Designing a minibinder against a folate pathway kinase

The binder covers a broad patch on 2-amino-4-hydroxy-6-hydroxymethyldihydropteridine diphosphokinase, an enzyme of folate synthesis, here from a bacterium of the Terrabacteria group. The patch takes in several strands, the face of a neighboring helix and the loops around them, with a mix of charged and hydrophobic side chains. The binder has 63 residues in three helices.

Target sequence: MTKAYLSLGSNMGDRAYHLREALRLLNQVEGIEVRDVSPIYDTAPIGYTDQNAFLNLCASVETTLSAHDLLYHCLDVEQQLHRVRKIHWGPRTCDIDIILYGEEQIQDDELTVPHPRMEERAFVLVPLQDIAPDAIEPKTQRRVGDIPVPDDRVQRTDS

Starting binder sequence: MKIDEQIRRAYLYLKDKLRWDGEPLTEEEEEAMEIYFAWQRTNGNLSDEIMERFAKLYRKIMR

Predicted starting complex, target first:
Amino acid sequence: MTKAYLSLGSNMGDRAYHLREALRLLNQVEGIEVRDVSPIYDTAPIGYTDQNAFLNLCASVETTLSAHDLLYHCLDVEQQLHRVRKIHWGPRTCDIDIILYGEEQIQDDELTVPHPRMEERAFVLVPLQDIAPDAIEPKTQRRVGDIPVPDDRVQRTDS
Amino acid sequence: MKIDEQIRRAYLYLKDKLRWDGEPLTEEEEEAMEIYFAWQRTNGNLSDEIMERFAKLYRKIMR
């Protein structure tokens, strides 16, 4: 089994519900077991003030799946949540990104792990550090807890 | 690259633009996202007209 770390975000409808439902759907997949789940964080939209804010969390999973098979199940969960919405509400119900897949480094047309932007945003690093301060970022061999957090605004929501 | 791969790559790029860059999608980008979800829902069974439209969108978006 491999421990992977996911970042989940939702900016439309009942955002917390979509995050919880995404985790529930992931946990139903054979070969995926959701373990630790961070608090939910509210973030202001970056660059545009007229968008709904994202709610964000990180979760750890134990998996027997390859990184690509894990990706395809994450995409399927996103699609399932899109189908539950009314058709003309747009495509942005819940986003799931793989941040780390064990200590592997992967780069191809569909998947880059560690996520190339994981250090750019507090909405990833803050919840990730909540659940995995001792996880190793394999490109530089740093502990996740030691990676400097950007000065973005995030606010814990208690849920 | 195969059209299936292009559809998935465009979706992944547009997800990243929206969430990680914080940029709203254009009307054409929204259209490409909806084609992705239709492609998923139909298991890749989209009309030739829609696939041709997507090819035009892909060139514009990914260039």
């Amino acid at each position: 089994m491999t421990k992977a770390y996911l970042s989940l975000g939702s900016n439309m409808g009942d955002r917390a519900y979509h995050l919880r439902e995404a985790l529930r759907l992931l946990n139903q997949v054979e070969g995926i077991e959701v373990r630790d789940v961070s608090p939910i964080y509210d973030t202001a939209p970056i660059g545009y003030t007229d968008q709904n804010a994202f709610l964000n969390l990180c979760a750890s999973v134990e998996t027997t799946l390859s990184a690509h098979d894990l990706l395809y199940h994450c995409l399927d969960v996103e699609q399932q949540l899109h189908r539950v919405r009314k058709i003309h509400w747009g495509p942005r119900t819940c986003d799931i990104d793989i941040i780390l897949y064990g200590e592997e480094q992967i780069q191809d047309d569909e998947l880059t792990v560690p996520h190339p932007r994981m250090e750019e945003r507090a909405f990833v690093l803050v919840p990730l550090q909540d659940i995995a301060p001792d996880a190793i970022e394999p490109k530089t061999q740093r502990r996740v807890g030691d990676i400097p957090v950007p000065d973005d605004r995030v606010q814990r929501t208690d849920s | 690259m195969k059209i299936d791969e292009q559809i998935r790559r465009a979706y992944l790029y547009l997800k990243d633009k929206l969430r990680w860059d914080g940029e709203p999608l254009t009307e054409e980008e929204e259209e490409a996202m909806e084609i992705y979800f239709a492609w998923q829902r139909t298991n890749g069974n989209l009309s030739d007209e829609i696939m041709e439209r997507f090819a035009k969108l892909y060139r514009k978006i990914m260039r």

Every structure and binding outcome here is a computed prediction, with no measured affinity behind it. Each candidate is made from the best design so far, called the template, and compared with it. Mutations are always in the binder, and the residues they touch belong to the target.

1. What does R19T do? The binder's Arg19, on the first helix, reaches the target's strands. It forms a salt bridge with Asp97, hydrogen bonds to Ser7, Asn56 and the backbone of Ser7 and Leu8, and packs against Phe54, Asp95 and Phe123. Predicted binding is weaker, and the candidate has no reliable placement on the target. Threonine is short and uncharged, so it probably cannot reach or replace this network.

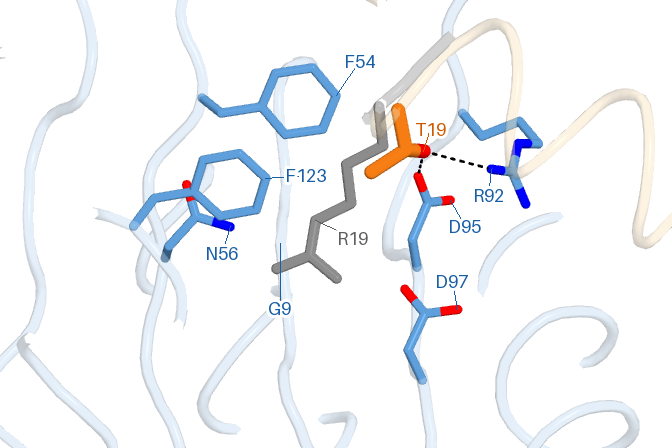
R19T near the target's Phe54, Asn56, Asp95, Asp97 and Phe123, with the old side chain in gray, the new one in orange and target residues in blue. These views use one predicted model apiece and draw its polar contacts as dashes; a bond that most other predictions lack is treated as absent in the text.

2. How do R8G, R19H and E30W fare together? Besides the Arg19 network, they involve Arg8, which lies against the target's Tyr72 and Leu75 and pairs with Glu110, and Glu30, which only grazes Pro91. The combination is predicted to be severely damaging. No dependable complex emerges. Losing both arginines is a plausible cause, and glycine can also loosen a helix, but the effects cannot be separated.

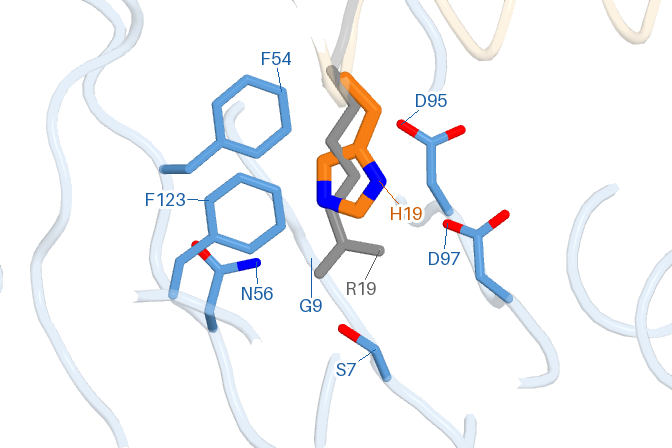
R19H beside the target's Ser7, Phe54, Asn56, Asp95 and Asp97.

3. What happens with R19Y and E23K? Arg19 holds its place by the target's Asp97, while Glu23, in a binder loop, rests on Tyr48. The pair is predicted to be damaging, and the binding geometry becomes uncertain. Tyrosine offers length and a hydroxyl, but it lacks the positive charge that presumably suits Asp97. The charge reversal at position 23 may also contribute.

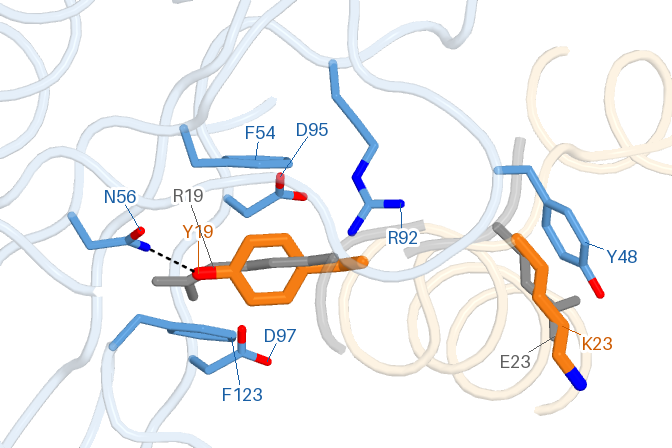
R19Y and E23K, with the target's Tyr48, Phe54, Asn56 and Asp97.

4. What comes of combining L12A, R19F and E30D? Leu12 packs against the target's Glu110, Arg19 bonds into the strands, and Glu30 sits at the fringe by Pro91. Predicted binding is much weaker, with no trustworthy pose to inspect. Phenylalanine might seem a match for the target's Phe54 and Phe123, yet its side chain can make none of arginine's polar bonds. Trimming Leu12 could add to the loss.

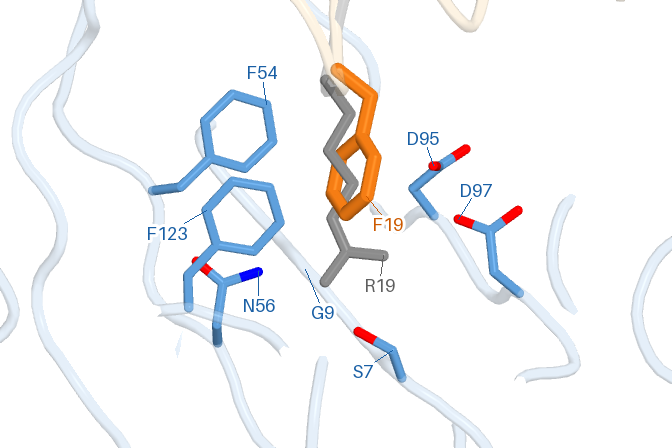
R19F among the target's Ser7, Phe54, Asn56, Asp97 and Phe123.

5. How does the binder respond to R8Q, K15N and R19K? All three original residues form salt bridges: Arg8 with the target's Glu110, Lys15 with Glu78 and Asp97, and Arg19 with Asp97. The set is predicted to be highly damaging, and the model cannot settle where the binder sits. Two positive charges disappear from a face that meets acidic residues, which is a likely cause. Lysine keeps the charge at position 19, but this candidate cannot show whether that alone would suffice.

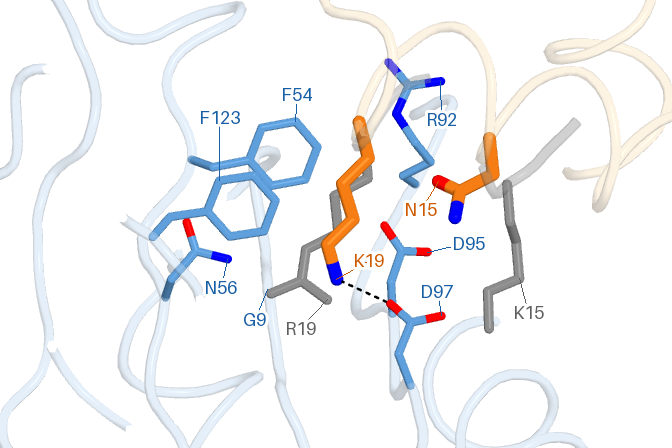
R19K and K15N, shown with the target's Phe54, Asn56, Asp95 and Asp97.

6. What is the effect of R8W, W20D and L25W? Arg8 pairs with the target's Glu110, and Leu25 just brushes Arg92. Trp20 hydrogen bonds to Asp97 and nestles among Ile99, His115, Arg117, Met118, Arg121, Phe123 and Val124. Predicted binding falls sharply, and no convincing pose remains. Aspartate would leave that pocket largely empty and bring negative charge toward Asp97, although the other mutations may share the blame.

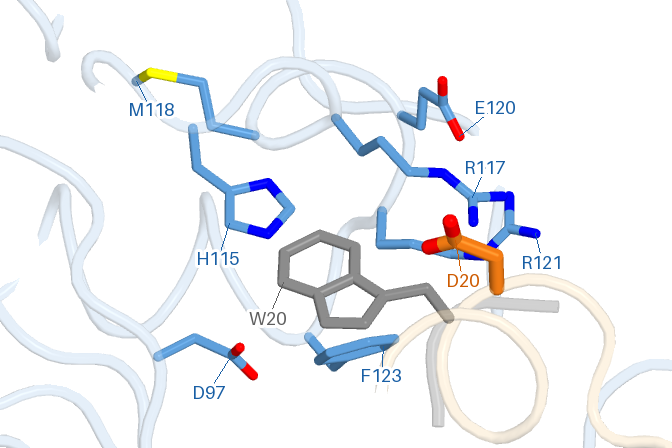
W20D, with the candidate laid onto the template's pose, near the target's Asp97, His115, Arg117, Arg121 and Phe123.

7. Does I61V make a difference? Ile61 is on the binder's third helix and has no lasting contact with the target. The mutation is predicted to be tolerated, with essentially no change. Valine makes no steady contact either, so removing one carbon here probably goes unfelt at the interface. The starting design remains the template.

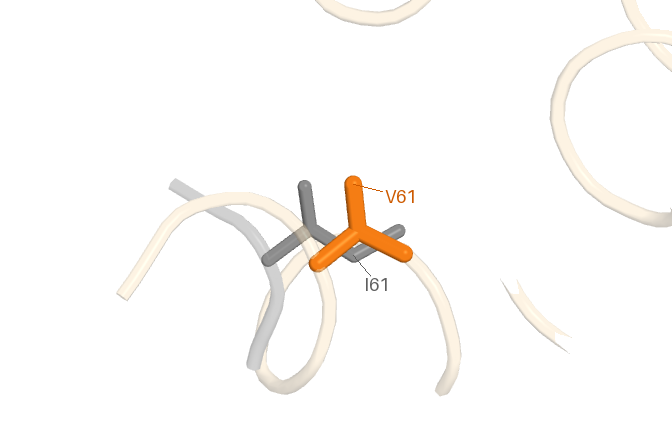
I61V, with no target residue close enough to be drawn.

8. What about Q40M? Gln40, on the binder's second helix, packs against Gln79 on the target's helix. This mutation is predicted to be advantageous, and the candidate becomes the template. Met40 leans on the same Gln79, so no new partner explains the gain. A flexible, nonpolar side chain may simply suit this spot near the target's Leu75 better than an amide does.

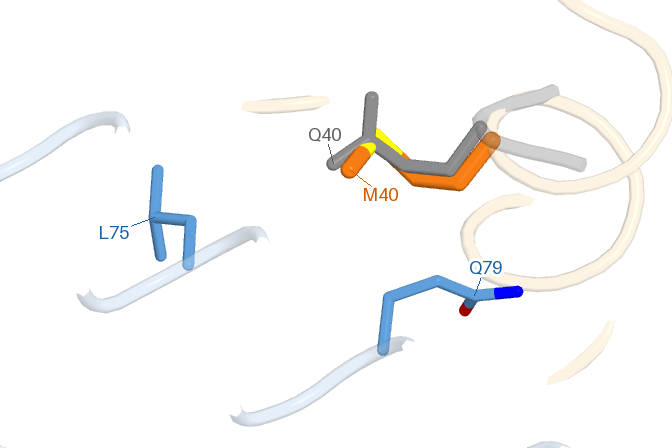
Q40M next to the target's Leu75 and Gln79.

9. How do W20Y and R41E play out? Trp20 fills the pocket by the target's Asp97 and Phe123, while Arg41 hardly reaches Gln79. Predicted binding is stronger, and both mutations enter the template. Tyr20 keeps the hydrogen bonds to Asp97 and Arg121 and still packs on His115, Arg117, Phe123 and Val124, though no longer on Ile99. Glu41 gains a hydrogen bond to Gln79 and a salt bridge with Arg83. Nearby, the binder's Asp16 gives up its salt bridge with Arg117, bonds to His115 and comes close to the like-charged Asp97. The new pairing with Arg83 is an appealing explanation, but neither mutation is tested alone.

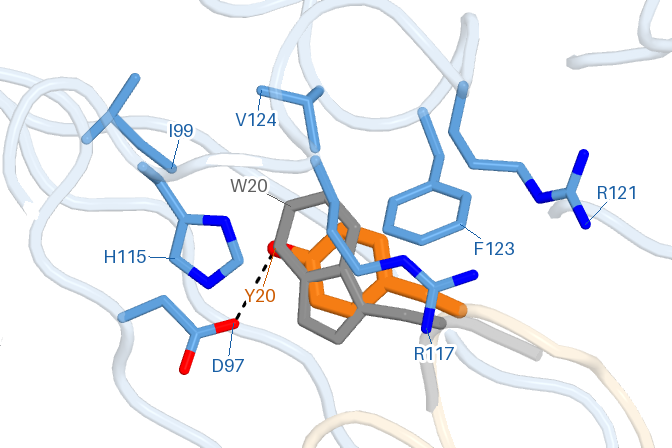
W20Y among the target's Asp97, Ile99, His115, Arg117, Phe123 and Val124.

10. Where does S47P lead? Ser47 lies in a binder loop and makes no steady contact with the target. Predicted binding stays about level, so the template is kept. Pro47 also stays clear of the target, and the loop apparently accommodates its more rigid backbone.

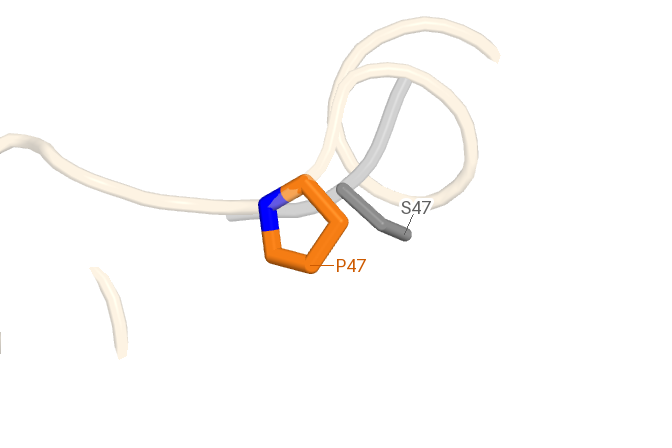
S47P, which has no target residue near enough to show.

11. What does Y11H change? Tyr11, on the first helix, packs against the target's Leu75, Glu78 and Arg92 and hydrogen bonds to the latter two. The swap is predicted to be damaging. His11 only skims Leu75 and Glu78. The binder's Arg8 loses its contacts with Tyr72 and Glu110, and Leu12 lets go of Glu110, while new contacts appear with the target's Phe54, His82 and Leu75. Tyrosine's long reach and hydroxyl seem to help seat the whole helix.

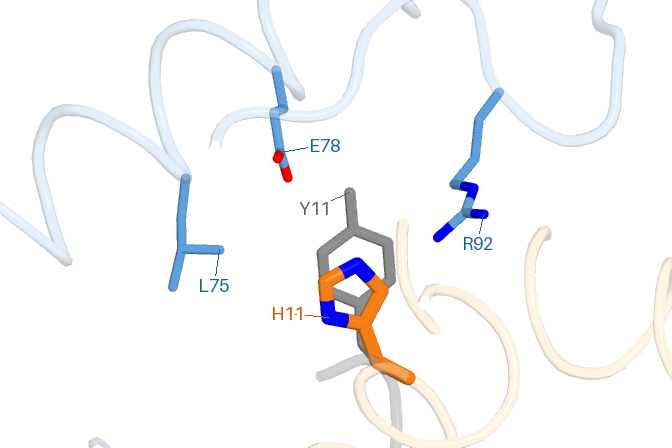
Y11H facing the target's Leu75, Glu78 and Arg92.

12. Does M1L matter? Met1, at the binder's amino terminus, rests against the target's Asp109. The mutation is predicted to be neutral and is not carried forward. Leu1 makes the same contact, suggesting that a similarly sized nonpolar side chain serves equally well.

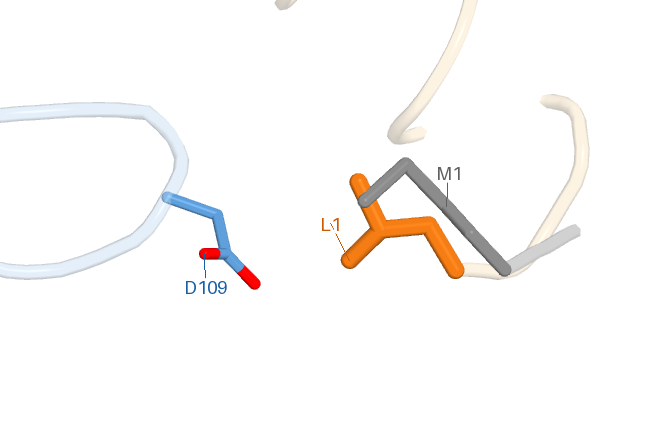
M1L beside the target's Asp109.

13. What follows from D16A and M33R? Asp16 hydrogen bonds to the target's His115 but sits near the negative Asp97, and Met33 packs on Arg92. Together they are predicted to be tolerated, with no real gain, and the template stands. Ala16 merely brushes Arg117, and Arg33 hydrogen bonds to the backbone of Gly90. The binder's Phe37 loses touch with Arg92, and its Glu5 approaches the like-charged Asp109. Relief from repulsion at position 16 may roughly balance these costs.

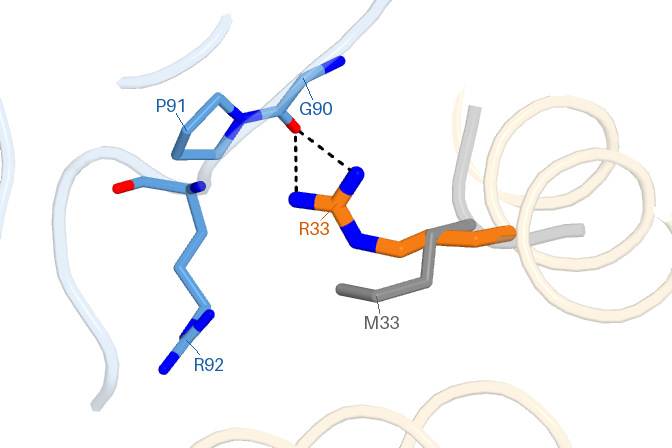
M33R by the target's Gly90, Pro91 and Arg92.

14. How do K15E and F37W perform? Lys15 bridges the target's Glu78 and Asp97 and hydrogen bonds to the backbone of Ile96. Phe37 packs on Gln79, His82 and Arg92, and its backbone bonds to Gln79. Predicted binding is far weaker. Glu15 finds a salt bridge with Arg92, but it loses the lysine's bonds and lies close to Asp95. Trp37 retains only the packing on Gln79 and His82, and further like-charge encounters appear elsewhere. Reversing the charge in an acidic cluster is the likelier culprit, though it is not isolated.

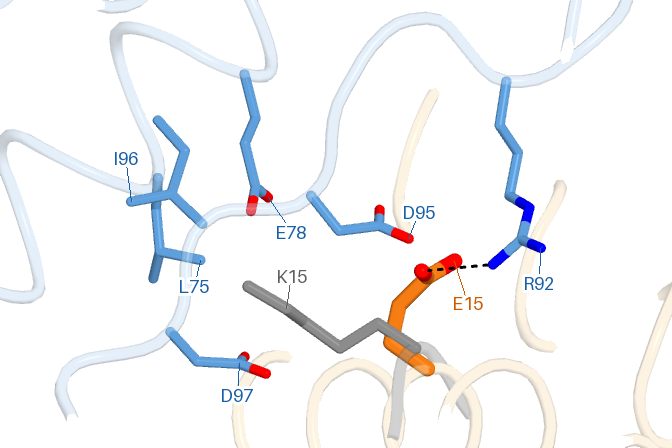
K15E with the target's Glu78, Arg92, Asp95, Ile96 and Asp97.

15. What do D16E and E41N bring? Asp16 lies by the target's His115 and Asp97, while Glu41 bonds to Gln79 and pairs with Arg83. Predicted binding is essentially unchanged, and neither mutation is kept from this candidate. The longer Glu16 packs on Arg117 and forms a salt bridge with it, whereas Asn41 holds Arg83 by just a hydrogen bond. A salt bridge gained may be offsetting one lost.

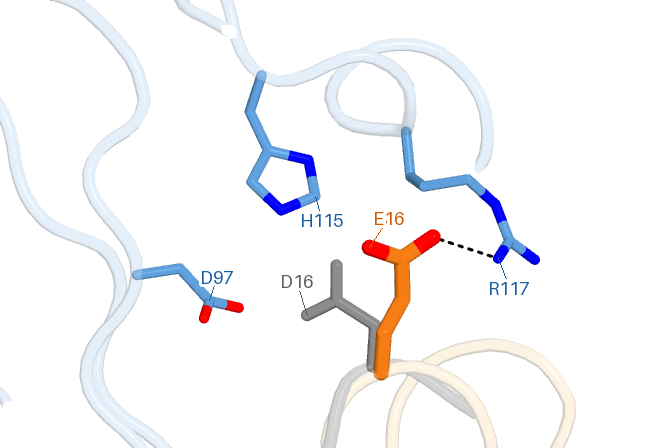
D16E near the target's Asp97, His115 and Arg117.

16. And how does D16E fare alongside R9V and E27P? Asp16 again starts beside the target's His115 and Asp97. Arg9 scarcely touches Asp109, and Glu27, early in the second helix, has no steady partner. This trio is predicted to be advantageous and forms the new template. Glu16 pairs with Arg117, this time with Glu41 still present, and Val9 packs on Asp109. Pro27 stays off the target, though proline often suits the start of a helix. Any of the three could contribute.

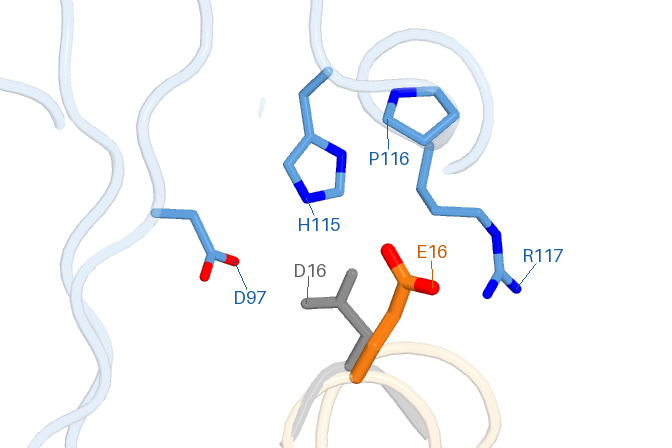
D16E with the target's Asp97, His115, Pro116 and Arg117.

17. What results from Y11Q, E16I and E23A? Tyr11 packs on the target's Leu75 and Arg92 and bonds to Glu78, Glu16 pairs with Arg117, and Glu23 now has no steady contact. The mutations are predicted to be strongly damaging, and the binder adopts a different pose. Gln11 bonds to Glu110 instead, while Ile16 and Ala23 have no lasting partners. This fits the idea that Tyr11 positions the helix, although the lost salt bridge may matter too.

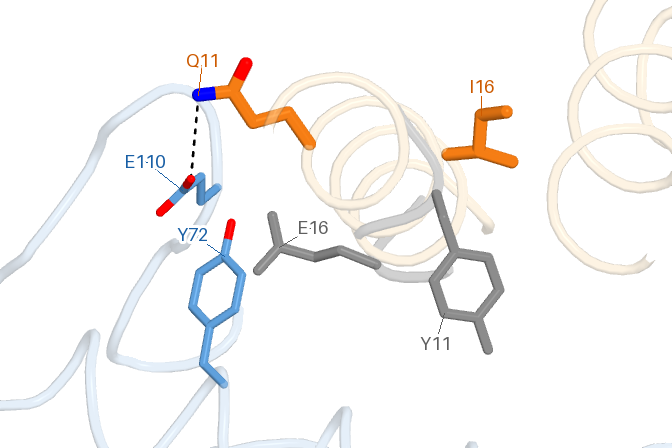
Y11Q and E16I, with the template laid onto the candidate's pose, and the target's Tyr72 and Glu110.

18. What do M1A, D21F and E34K do as a group? Met1 touches the target's Asp109, Asp21 forms a salt bridge with Arg117, and Glu34 has no steady contact. Predicted binding weakens greatly. Ala1 and Lys34 make no lasting contact, and Phe21 only grazes Tyr48 and Arg117. The binder's Glu16 gains a salt bridge with the target's Arg121, but its Arg19 loses the hydrogen bonds to Ser7. Removing the acid beside Arg117 may unsettle the neighboring network, though the other mutations cannot be cleared.

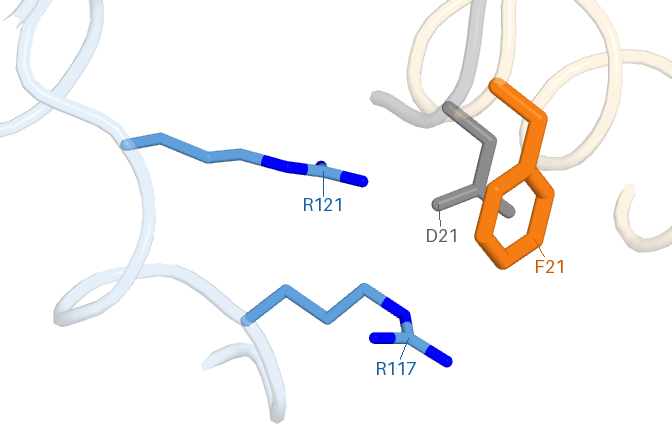
D21F near the target's Arg117 and Arg121.

19. How do E5T, Q6K and Y13K work out? All are on the first helix, where Glu5 lightly touches the target's Glu110, and Gln6 and Tyr13 have no steady partners. Predicted binding is stronger, and the candidate becomes the template. Thr5 packs against Glu110 and hydrogen bonds to it, while neither lysine makes a steady contact. Replacing an acid with a hydrogen bond donor plausibly suits this acidic loop, and the lysines might help through overall charge, but their shares are unknown.

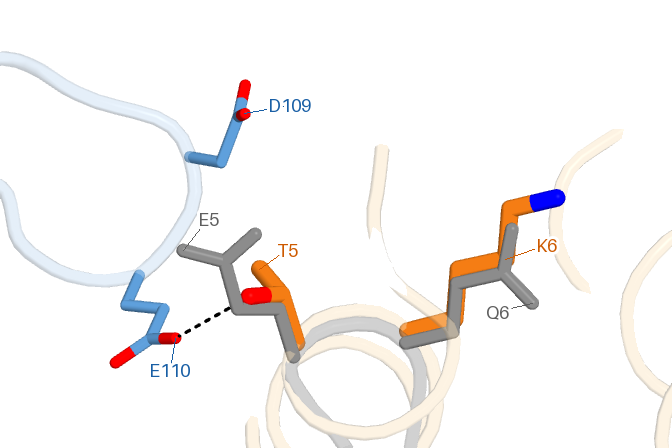
E5T and Q6K, with the target's Asp109 and Glu110.

That candidate is the best design overall. It carries E5T, Q6K, R9V, Y13K, D16E, W20Y, E27P, Q40M and R41E, and its predicted binding is far stronger than the starting design's, with a confidently modelled interface.

Final binder sequence: MKIDTKIRVAYLKLKEKLRYDGEPLTPEEEEAMEIYFAWMETNGNLSDEIMERFAKLYRKIMR

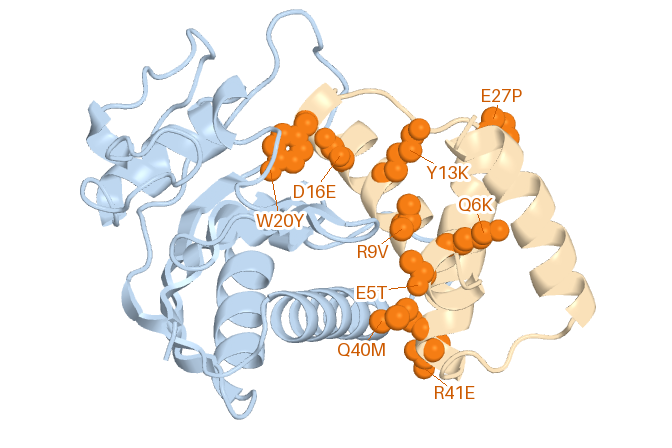
The final complex, with the target in pale blue, the binder in pale orange and side chains that differ from the start as orange spheres.

For this target, the predictions favor a first helix that brings positive charge to the acidic center of the site: Arg19 reaching Asp97, Ser7 and Asn56, and Lys15 between Glu78 and Asp97. They also favor the binder's Tyr11 against Leu75 and Glu78, and an aromatic hydrogen bond donor at position 20, tyrosine or tryptophan, in the pocket by Phe123. Arg19 and Tyr11 have the most direct support, since each is replaced on its own.

Around that core, the favored design matches the local charge. The binder's Arg8 and Thr5 meet Glu110, its Glu16 and Asp21 meet Arg117, and its Glu41 meets Arg83, although these preferences come from combined mutations. On the second helix, methionine is favored over glutamine at position 40, and Phe37 packs on the target's His82 and Arg92. The predictions argue against short or aromatic replacements for Arg19, smaller polar residues at position 11, acids at positions 15 and 20, and probably a hydrophobic ring in place of Asp21.